# Designing a minibinder against Trichuris major sperm protein

Exposed β-strands are awkward to grip: they offer few deep pockets, and their small greasy patches lie among polar groups that water already satisfies. This site on Trichuris major sperm protein mixes such strands with loops, setting valines and a tryptophan beside acidic and basic side chains. All structures and outcomes here are model predictions, with none measured by experiment.

Target sequence: MTTSWSPVAAPAALVNQPNSDITLEAPFTDWTTVEVQLTNPNSQKVAYIVKITRPNDYVVVPSKGFLEPNDTKPIRISRKPNVLPRDEDRFTVVYLCIDNEAPRVDMAWFSMGIEKRIVISIKHRVAATQ

Starting binder, 82 residues: SMSPLALLKSLSPAQRAFVERKLRELPKQQQLTIIPTLEAEEEIEAAGGEEAGGMTAENRRALRPMVMRALEAALREYEAQQ

Predicted starting complex, target first:
């Protein structure tokens, strides 16, 4: 019998910390990174992917993965040098629940209309922080 | 030309401890760039390949100058205190 993985909508939302916009500091001449912690409060494993506006201007690490039940893991978002600030930038964590035995994220799961989303705005501080 | 990891490995224990402490005194968003990049380089070297937390070899190469500047600045501070 061939085993296939059937994702389901996550009963509880992922918890992101901070639960606010992220702010990437000046200066713009070098790489700058913020971290967002994701916690899976569900009793089942979460699979997630991260989408970002202007994907050539940022590096997201990791851009996909799993969160075990009650586990917390960071996502790091880095702005590349010489990226112009835009107030409309955001990233989205798209997620769902899957069996613990699923060995890798399958992108087909995220086109089935059961996924949930967290949208986090990216702000840029134009003047150096004191 | 020396990589950031090769530079760290070339330091005495006292030099390396000082440099690593100075890195943790940097602004938070610089620490979050530099320190995970160095950790990823260590993981890749230990595994003998390109297995590092979703960061491409191209991006690691692009980050090298920033990491090197931070290491060299800390090392200059160490030497100035000798």
């Amino acid at each position: 019998m061939t085993t296939s993985w059937s994702p389901v909508a996550a009963p509880a939302a992922l918890v992101n910390q901070p639960n606010s916009d992220i702010t990437l500091e000046a200066p713009f001449t070098d790489w700058t990174t913020v971290e967002v912690q994701l916690t899976n409060p569900n009793s089942q494993k979460v699979a997630y992917i991260v989408k970002i506006t202007r994907p050539n201007d940022y590096v997201v690490v990791p851009s996909k993965g799993f969160l075990e039940p009650n586990d917390t893991k960071p996502i790091r978002i880095s702005r590349k040098p010489n990226v112009l600030p835009r107030d409309e930038d955001r990233f989205t964590v798209v997620y769902l629940c899957i069996d613990n035995e699923a060995p890798r994220v399958d992108m087909a799961w995220f086109s089935m209309g059961i996924e949930k989303r967290i949208v986090i705005s990216i702000k840029h501080r134009v003047a150096a922080t004191q | 030309s020396m990589s950031p990891l090769a530079l760290l490995k070339s330091l005495s224990p006292a030099q390396r401890a000082f440099v690593e402490r100075k890195l943790r005194e940097l602004p938070k968003q610089q620490q979050l760039t530099i320190i995970p990049t160095l950790e990823a380089e260590e993981e890749i070297e230990a595994a003998g390949g390109e297995e590092a937390g979703g960061m491409t070899a191209e991006n690691r190469r692009a980050l090298r100058p920033m990491v090197m500047r931070a290491l060299e600045a800390a090392l200059r501070e160490y030497e100035a205190q000798q």

Substitutions always refer to the binder. Each mutant is built from, and compared with, the best design so far, called the working design.

## The strand around target Thr33 and its neighbors

What do Q29K, T33A and G53L do? In helix 3, binder Gln29 hydrogen-bonds to the backbone of target Thr23 and Glu25, and binder Thr33 to target Thr33. The binder's loop residue Gly53 grazes target Val61 and Pro62. Computed binding goes down sharply. No reliable complex emerges, perhaps because those hydrogen bonds helped position the helix.

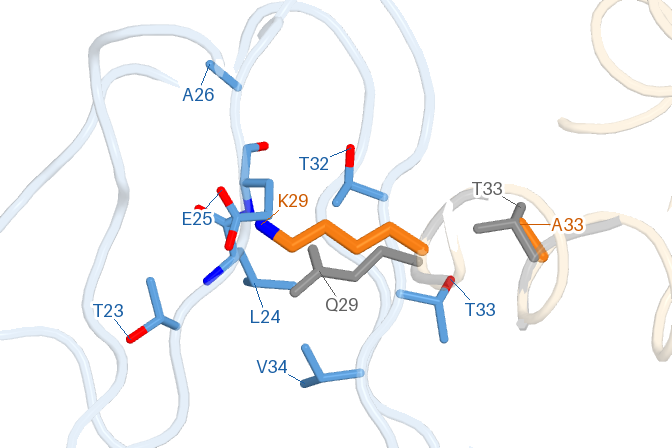
Q29K and T33A overlaid on the earlier pose near target Thr23, Glu25 and Thr33, with old side chains gray, new ones orange and target residues blue. The close-ups each come from a single predicted structure, whose polar contacts are dashed; the text counts only contacts that most of the models share.

How do T33R, G54S and N59D fare? Binder Thr33 also rests on target Trp31, Gly54 brushes target Val61, and Asn59 in helix 4 skims target Trp31, Val59 and Lys80. The mutant underperforms badly in silico. The pose shifts, binder Arg33 and Asp59 form salt bridges with target Asp30 and Lys80, and binder Ser54 bonds to the backbone of target Tyr58 and Val60. These attractive contacts do not explain the loss.

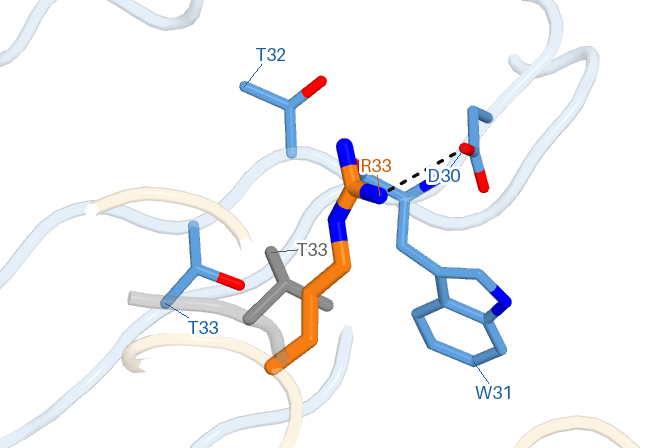
T33R beside target Asp30, Trp31 and Thr33.

What about L32W, L63F and R69S? Binder Leu32 lies along target Thr33, Val34 and Glu35, Leu63 meets target Trp31, and Arg69 pairs with target Asp30. The combination is computed to be strongly unfavorable. Its placement is uncertain; the rings may crowd the interface, while serine cannot supply a salt bridge.

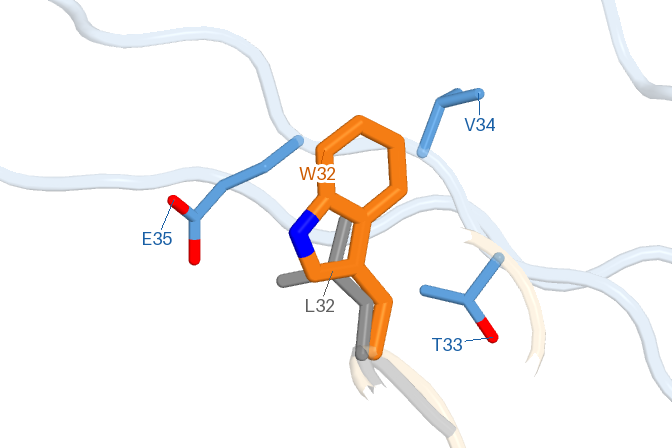
L32W overlaid on the earlier pose, by target Thr33, Val34 and Glu35.

Do G53D, N59T and R69K help? Binder Gly53 and Asn59 make only glancing contacts, whereas Arg69 has its bridge to target Asp30. This mutant is predicted to bind more weakly. Binder Asp53 stays peripheral and Thr59 settles against target Val59, but Lys69 finds no lasting partner. Keeping the charge does not keep the bridge, which may account for some of the decline.

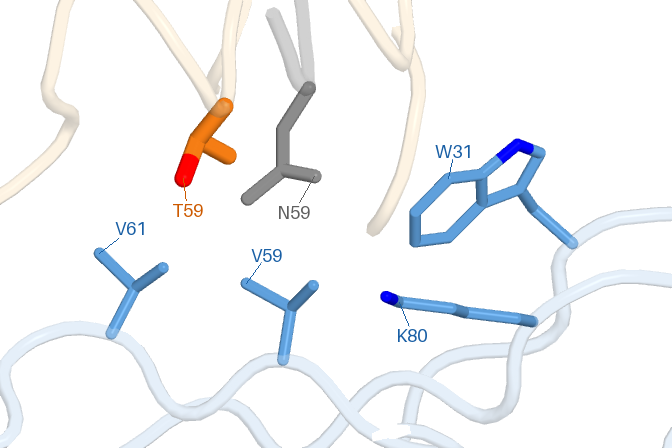
N59T among target Trp31, Val59 and Lys80.

What follows from Q29H, L32M and P36R? Binder Gln29 and Leu32 both lie on the strand around target Thr33, and Pro36 touches target Arg76. Computed binding falls steeply. The model cannot settle on a complex, and repulsion between the new arginine and target Arg76 is one possible cause.

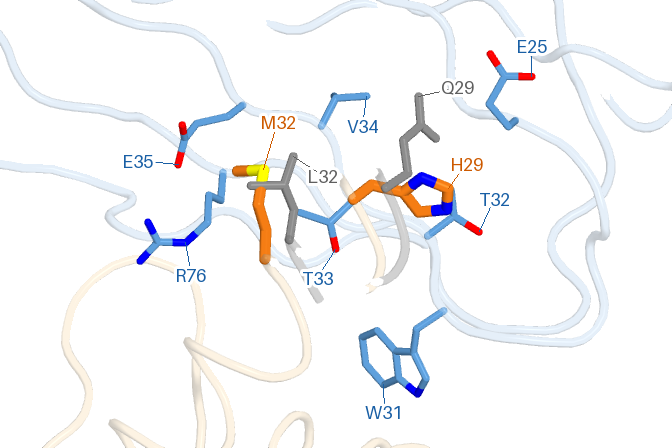
Q29H and L32M overlaid on the earlier pose, near target Glu25, Thr33 and Glu35.

## The surface around target Trp31

How does the binder take Q29L, L63M and M66W? Besides binder Gln29 on the strand, these replace Leu63 against target Trp31 and Met66 against target Asp30 and Trp31. The mutant is predicted to bind far more weakly. No dependable pose is found; leucine lacks glutamine's hydrogen-bonding amide, and tryptophan may be too bulky.

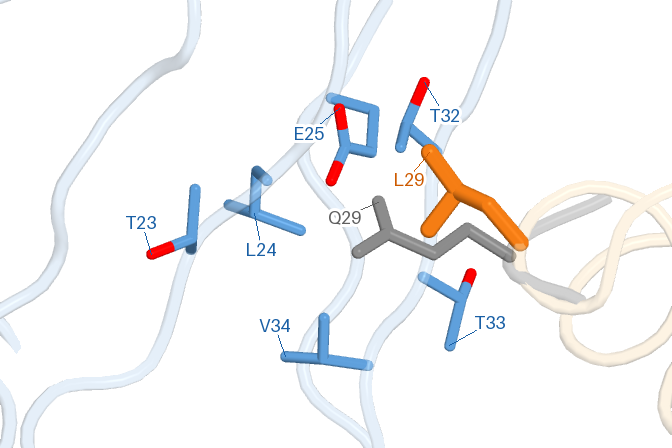
Q29L overlaid on the earlier pose, beside target Thr23, Glu25 and Thr33.

What happens with N59R, A62M and L63V in helix 4? Binder Asn59 and Ala62 only brush target Trp31, while Leu63 sits against it. In silico, the mutant underperforms by a wide margin. Its docking is unresolved, though arginine near target Lys80 and a shorter side chain at binder position 63 are plausible liabilities.

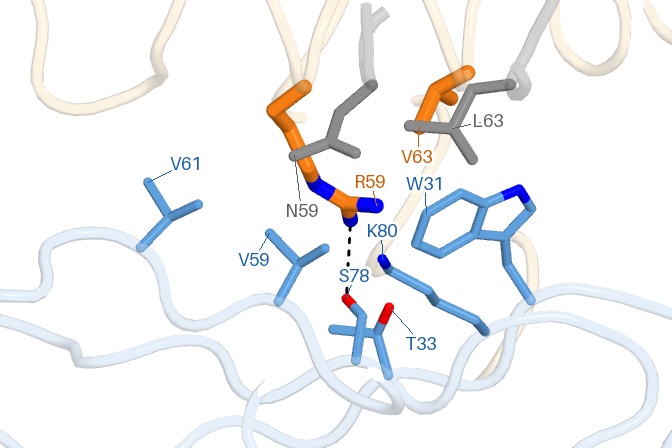
N59R and L63V near target Trp31, Val59 and Lys80.

## The patch around target Val61 and Arg76

Where do I35L, P36M and I44V lead? In helix 3, binder Pro36 touches target Arg76, while Ile35 and Ile44 have no consistent partner. Computed binding goes up, and this becomes the working design. In a shifted pose, binder Met36 spreads across target Thr33, Val59, Val61, Arg76 and Ser78, Leu35 meets target Arg76, and Val44 stays clear. Binder Gln29 trades its bonds to target Thr23 and Glu25 for bonds to target Thr33. Methionine's flexible, nonpolar chain plausibly fills this patch better than proline, although no substitution was tested alone.

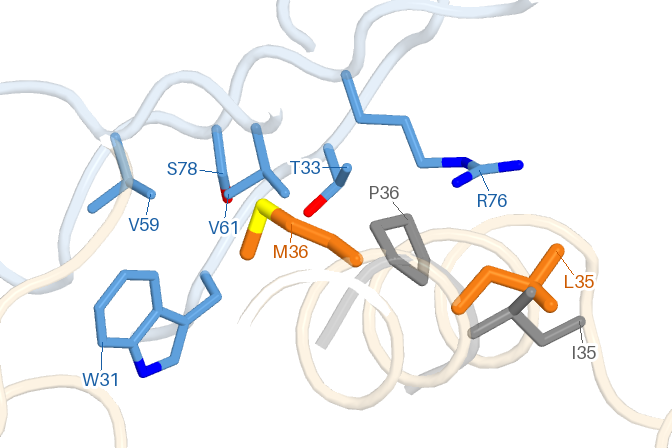
P36M and I35L near target Val59, Val61, Arg76 and Ser78, with the old binder overlaid on the new pose.

What is the effect of T33M, M36E and L63M? Binder Thr33 hydrogen-bonds to target Thr33, Met36 covers the valine patch, and Leu63 meets target Trp31. The set is computed to be highly unfavorable. No trustworthy complex results, possibly because glutamate puts a charge against the valines.

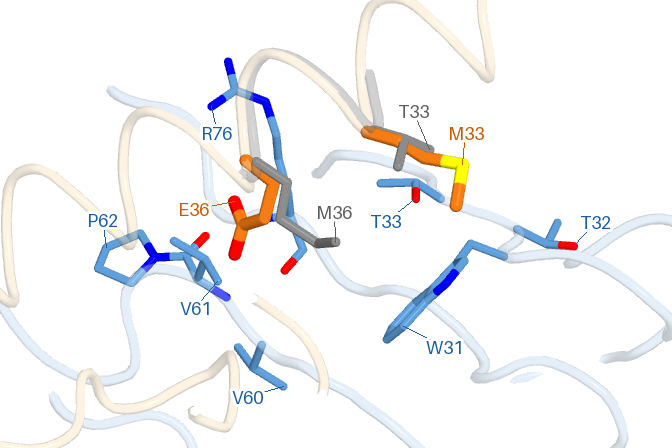
M36E and T33M overlaid on the earlier pose, near target Thr33, Val61 and Arg76.

And L35N, E39K and M55H? Binder Leu35 leans on target Arg76, Glu39 forms a salt bridge with it, and Met55 in the loop covers target Val59 and Val61. Predicted binding weakens greatly. The binder has no clear placement; lysine would face a like charge, and histidine may cover the valines poorly.

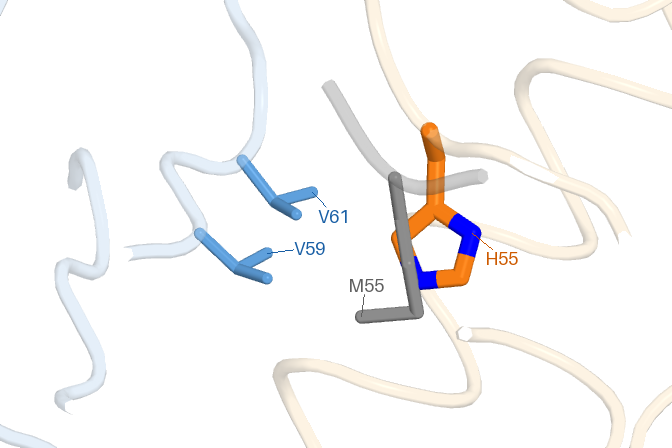
M55H overlaid on the earlier pose, beside target Val59 and Val61.

## The loops and strands flanking the patch

How do G54D, N59E and L63W compare? Binder Gly54 skims target Val59, Val60 and Ser63, while Asn59 and Leu63 rest on target Trp31. The mutant underperforms heavily in silico. Binder Asp54 hydrogen-bonds to target Ser63, Glu59 pairs with target Lys80, and Trp63 stays on target Trp31. However, binder Gln29 and Thr33 lose hydrogen bonds to target Thr33, suggesting that the new contacts disturb the fit elsewhere.

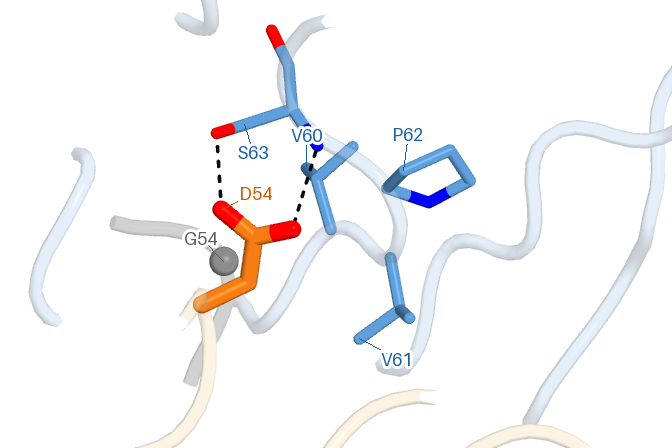
G54D beside target Val61, Pro62 and Ser63.

What comes of L32F, E39Q and L63W? Binder Leu32 contacts target Thr33 and Glu35, Glu39 meets target Val61 and Arg76, and Leu63 touches target Trp31. Computed binding drops a long way. No convincing pose remains, perhaps reflecting added bulk together with the lost negative charge.

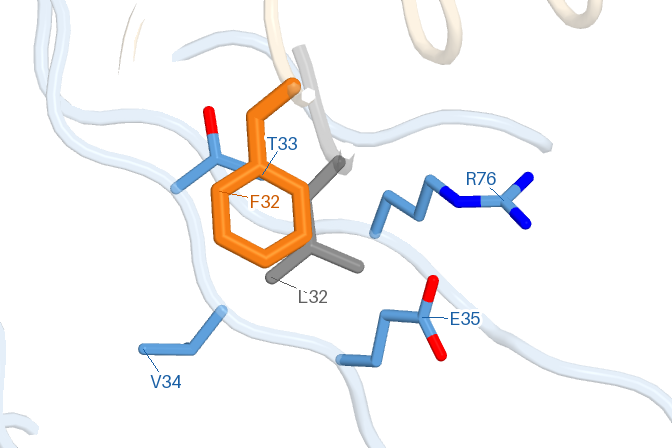
L32F near target Thr33, Val34 and Glu35.

Are Q29R, L32F and L35I favorable? Binder Gln29 hydrogen-bonds to target Thr33, Leu32 lies beside that residue, and Leu35 touches target Arg76. Together they are computed to be unfavorable. Binder Arg29 contacts target Glu25 and Thr32 without glutamine's hydrogen bonds, Phe32 adds target Val34, and Ile35 keeps target Arg76. Binder Glu39 and Ala40 leave target Val61, so the helix may sit less snugly.

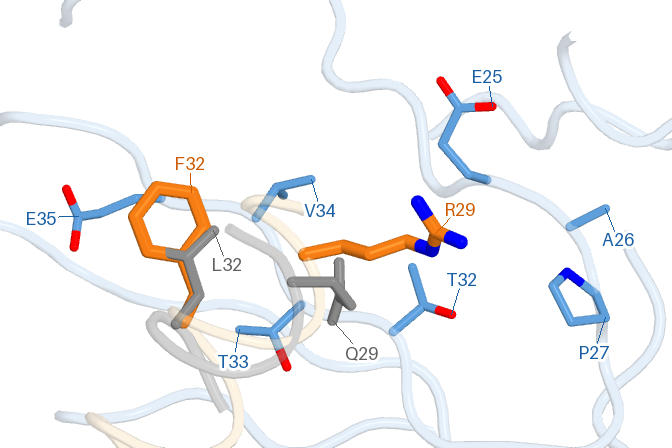
Q29R and L32F near target Glu25, Thr32, Thr33 and Val34.

What do E39Q, A40I and E43L bring? Binder Glu39 bridges to target Arg76, Ala40 touches target Val61, and Glu43 lies against target Pro62. The mutant is predicted to bind more weakly. Binder Ile40 and Leu43 keep the same partners, while Gln39 reduces the salt bridge to a neutral hydrogen bond. The extra hydrocarbon seemingly fails to compensate.

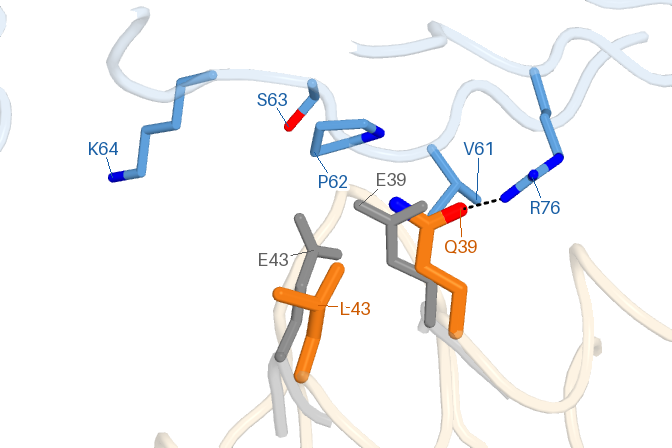
E39Q and E43L near target Val61, Pro62 and Arg76.

## Target Asp30, Trp31 and Lys80

How do T33R, L35H and N59D perform here? Binder Thr33 bonds to target Thr33, Leu35 touches target Arg76, and Asn59 rests on target Trp31. This mutant outperforms the working design in silico and replaces it. Binder Arg33 pairs with target Asp30 and bonds to the backbone of target Trp31, Asp59 pairs with target Lys80, and His35 stays against target Arg76. Complementary charges on either side of the tryptophan probably help. The same bridges formed in the poorly performing mutant carrying G54S, so their value seems to depend on the accompanying residues.

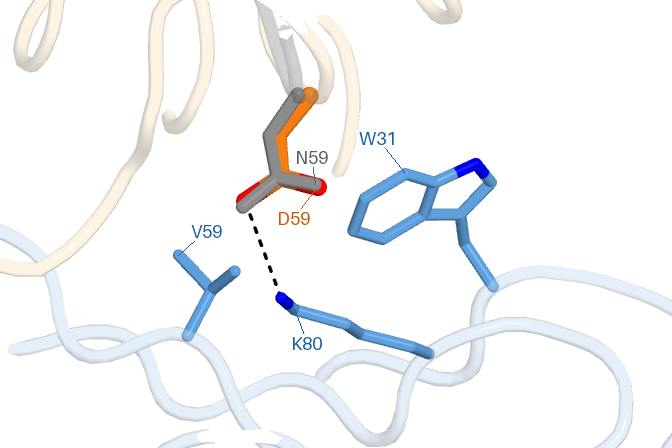
N59D near target Trp31, Val59 and Lys80.

What changes with G54I, D59F and A62E? Binder Gly54 skims the target around Val60, Asp59 pairs with target Lys80, and Ala62 grazes target Trp31. Computed binding goes down. Binder Phe59 lies against target Trp31 and Val59, Glu62 hydrogen-bonds to target Trp31, and Ile54 makes no persistent contact. The bridges to target Lys80 and Asp30 both disappear, a likely reason for the decline.

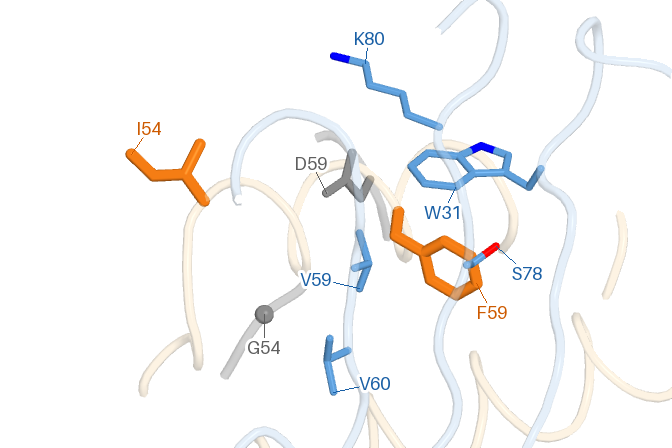
D59F and G54I near target Trp31, Val59, Val60 and Lys80.

## What this target wants

The best design carries T33R, I35H, P36M, I44V and N59D. It is predicted to bind far more tightly than the starting binder, with a confidently modelled interface.

Final sequence: SMSPLALLKSLSPAQRAFVERKLRELPKQQQLRIHMTLEAEEEVEAAGGEEAGGMTAEDRRALRPMVMRALEAALREYEAQQ

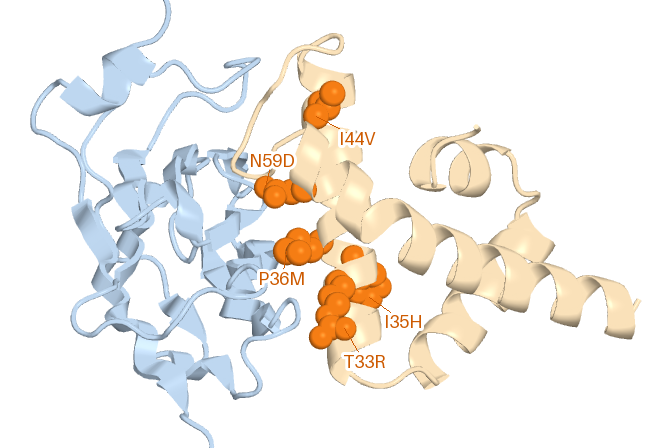
The whole final complex, with the target pale blue, the binder pale orange and side chains that differ from the start as orange spheres.

The predictions favor a nonpolar center: binder Met36, Ala40 and Met55 around target Val61, with Leu63 against target Trp31. Around it, they favor matched charges: binder Arg33 for target Asp30, Glu39 for target Arg76 and Asp59 for target Lys80. Binder Gln29 and Glu43 supply hydrogen bonds to target Thr33 and Ser63, while Leu32 lies along the strand and His35 against target Arg76.

They disfavor charge at binder position 36, loss of the acid at 39, aromatic bulk at 32 or 63, and replacement of Gln29 or Gly54. Because substitutions always came in groups, these preferences are inferences from combinations, and each needs checking in the context of the whole pose.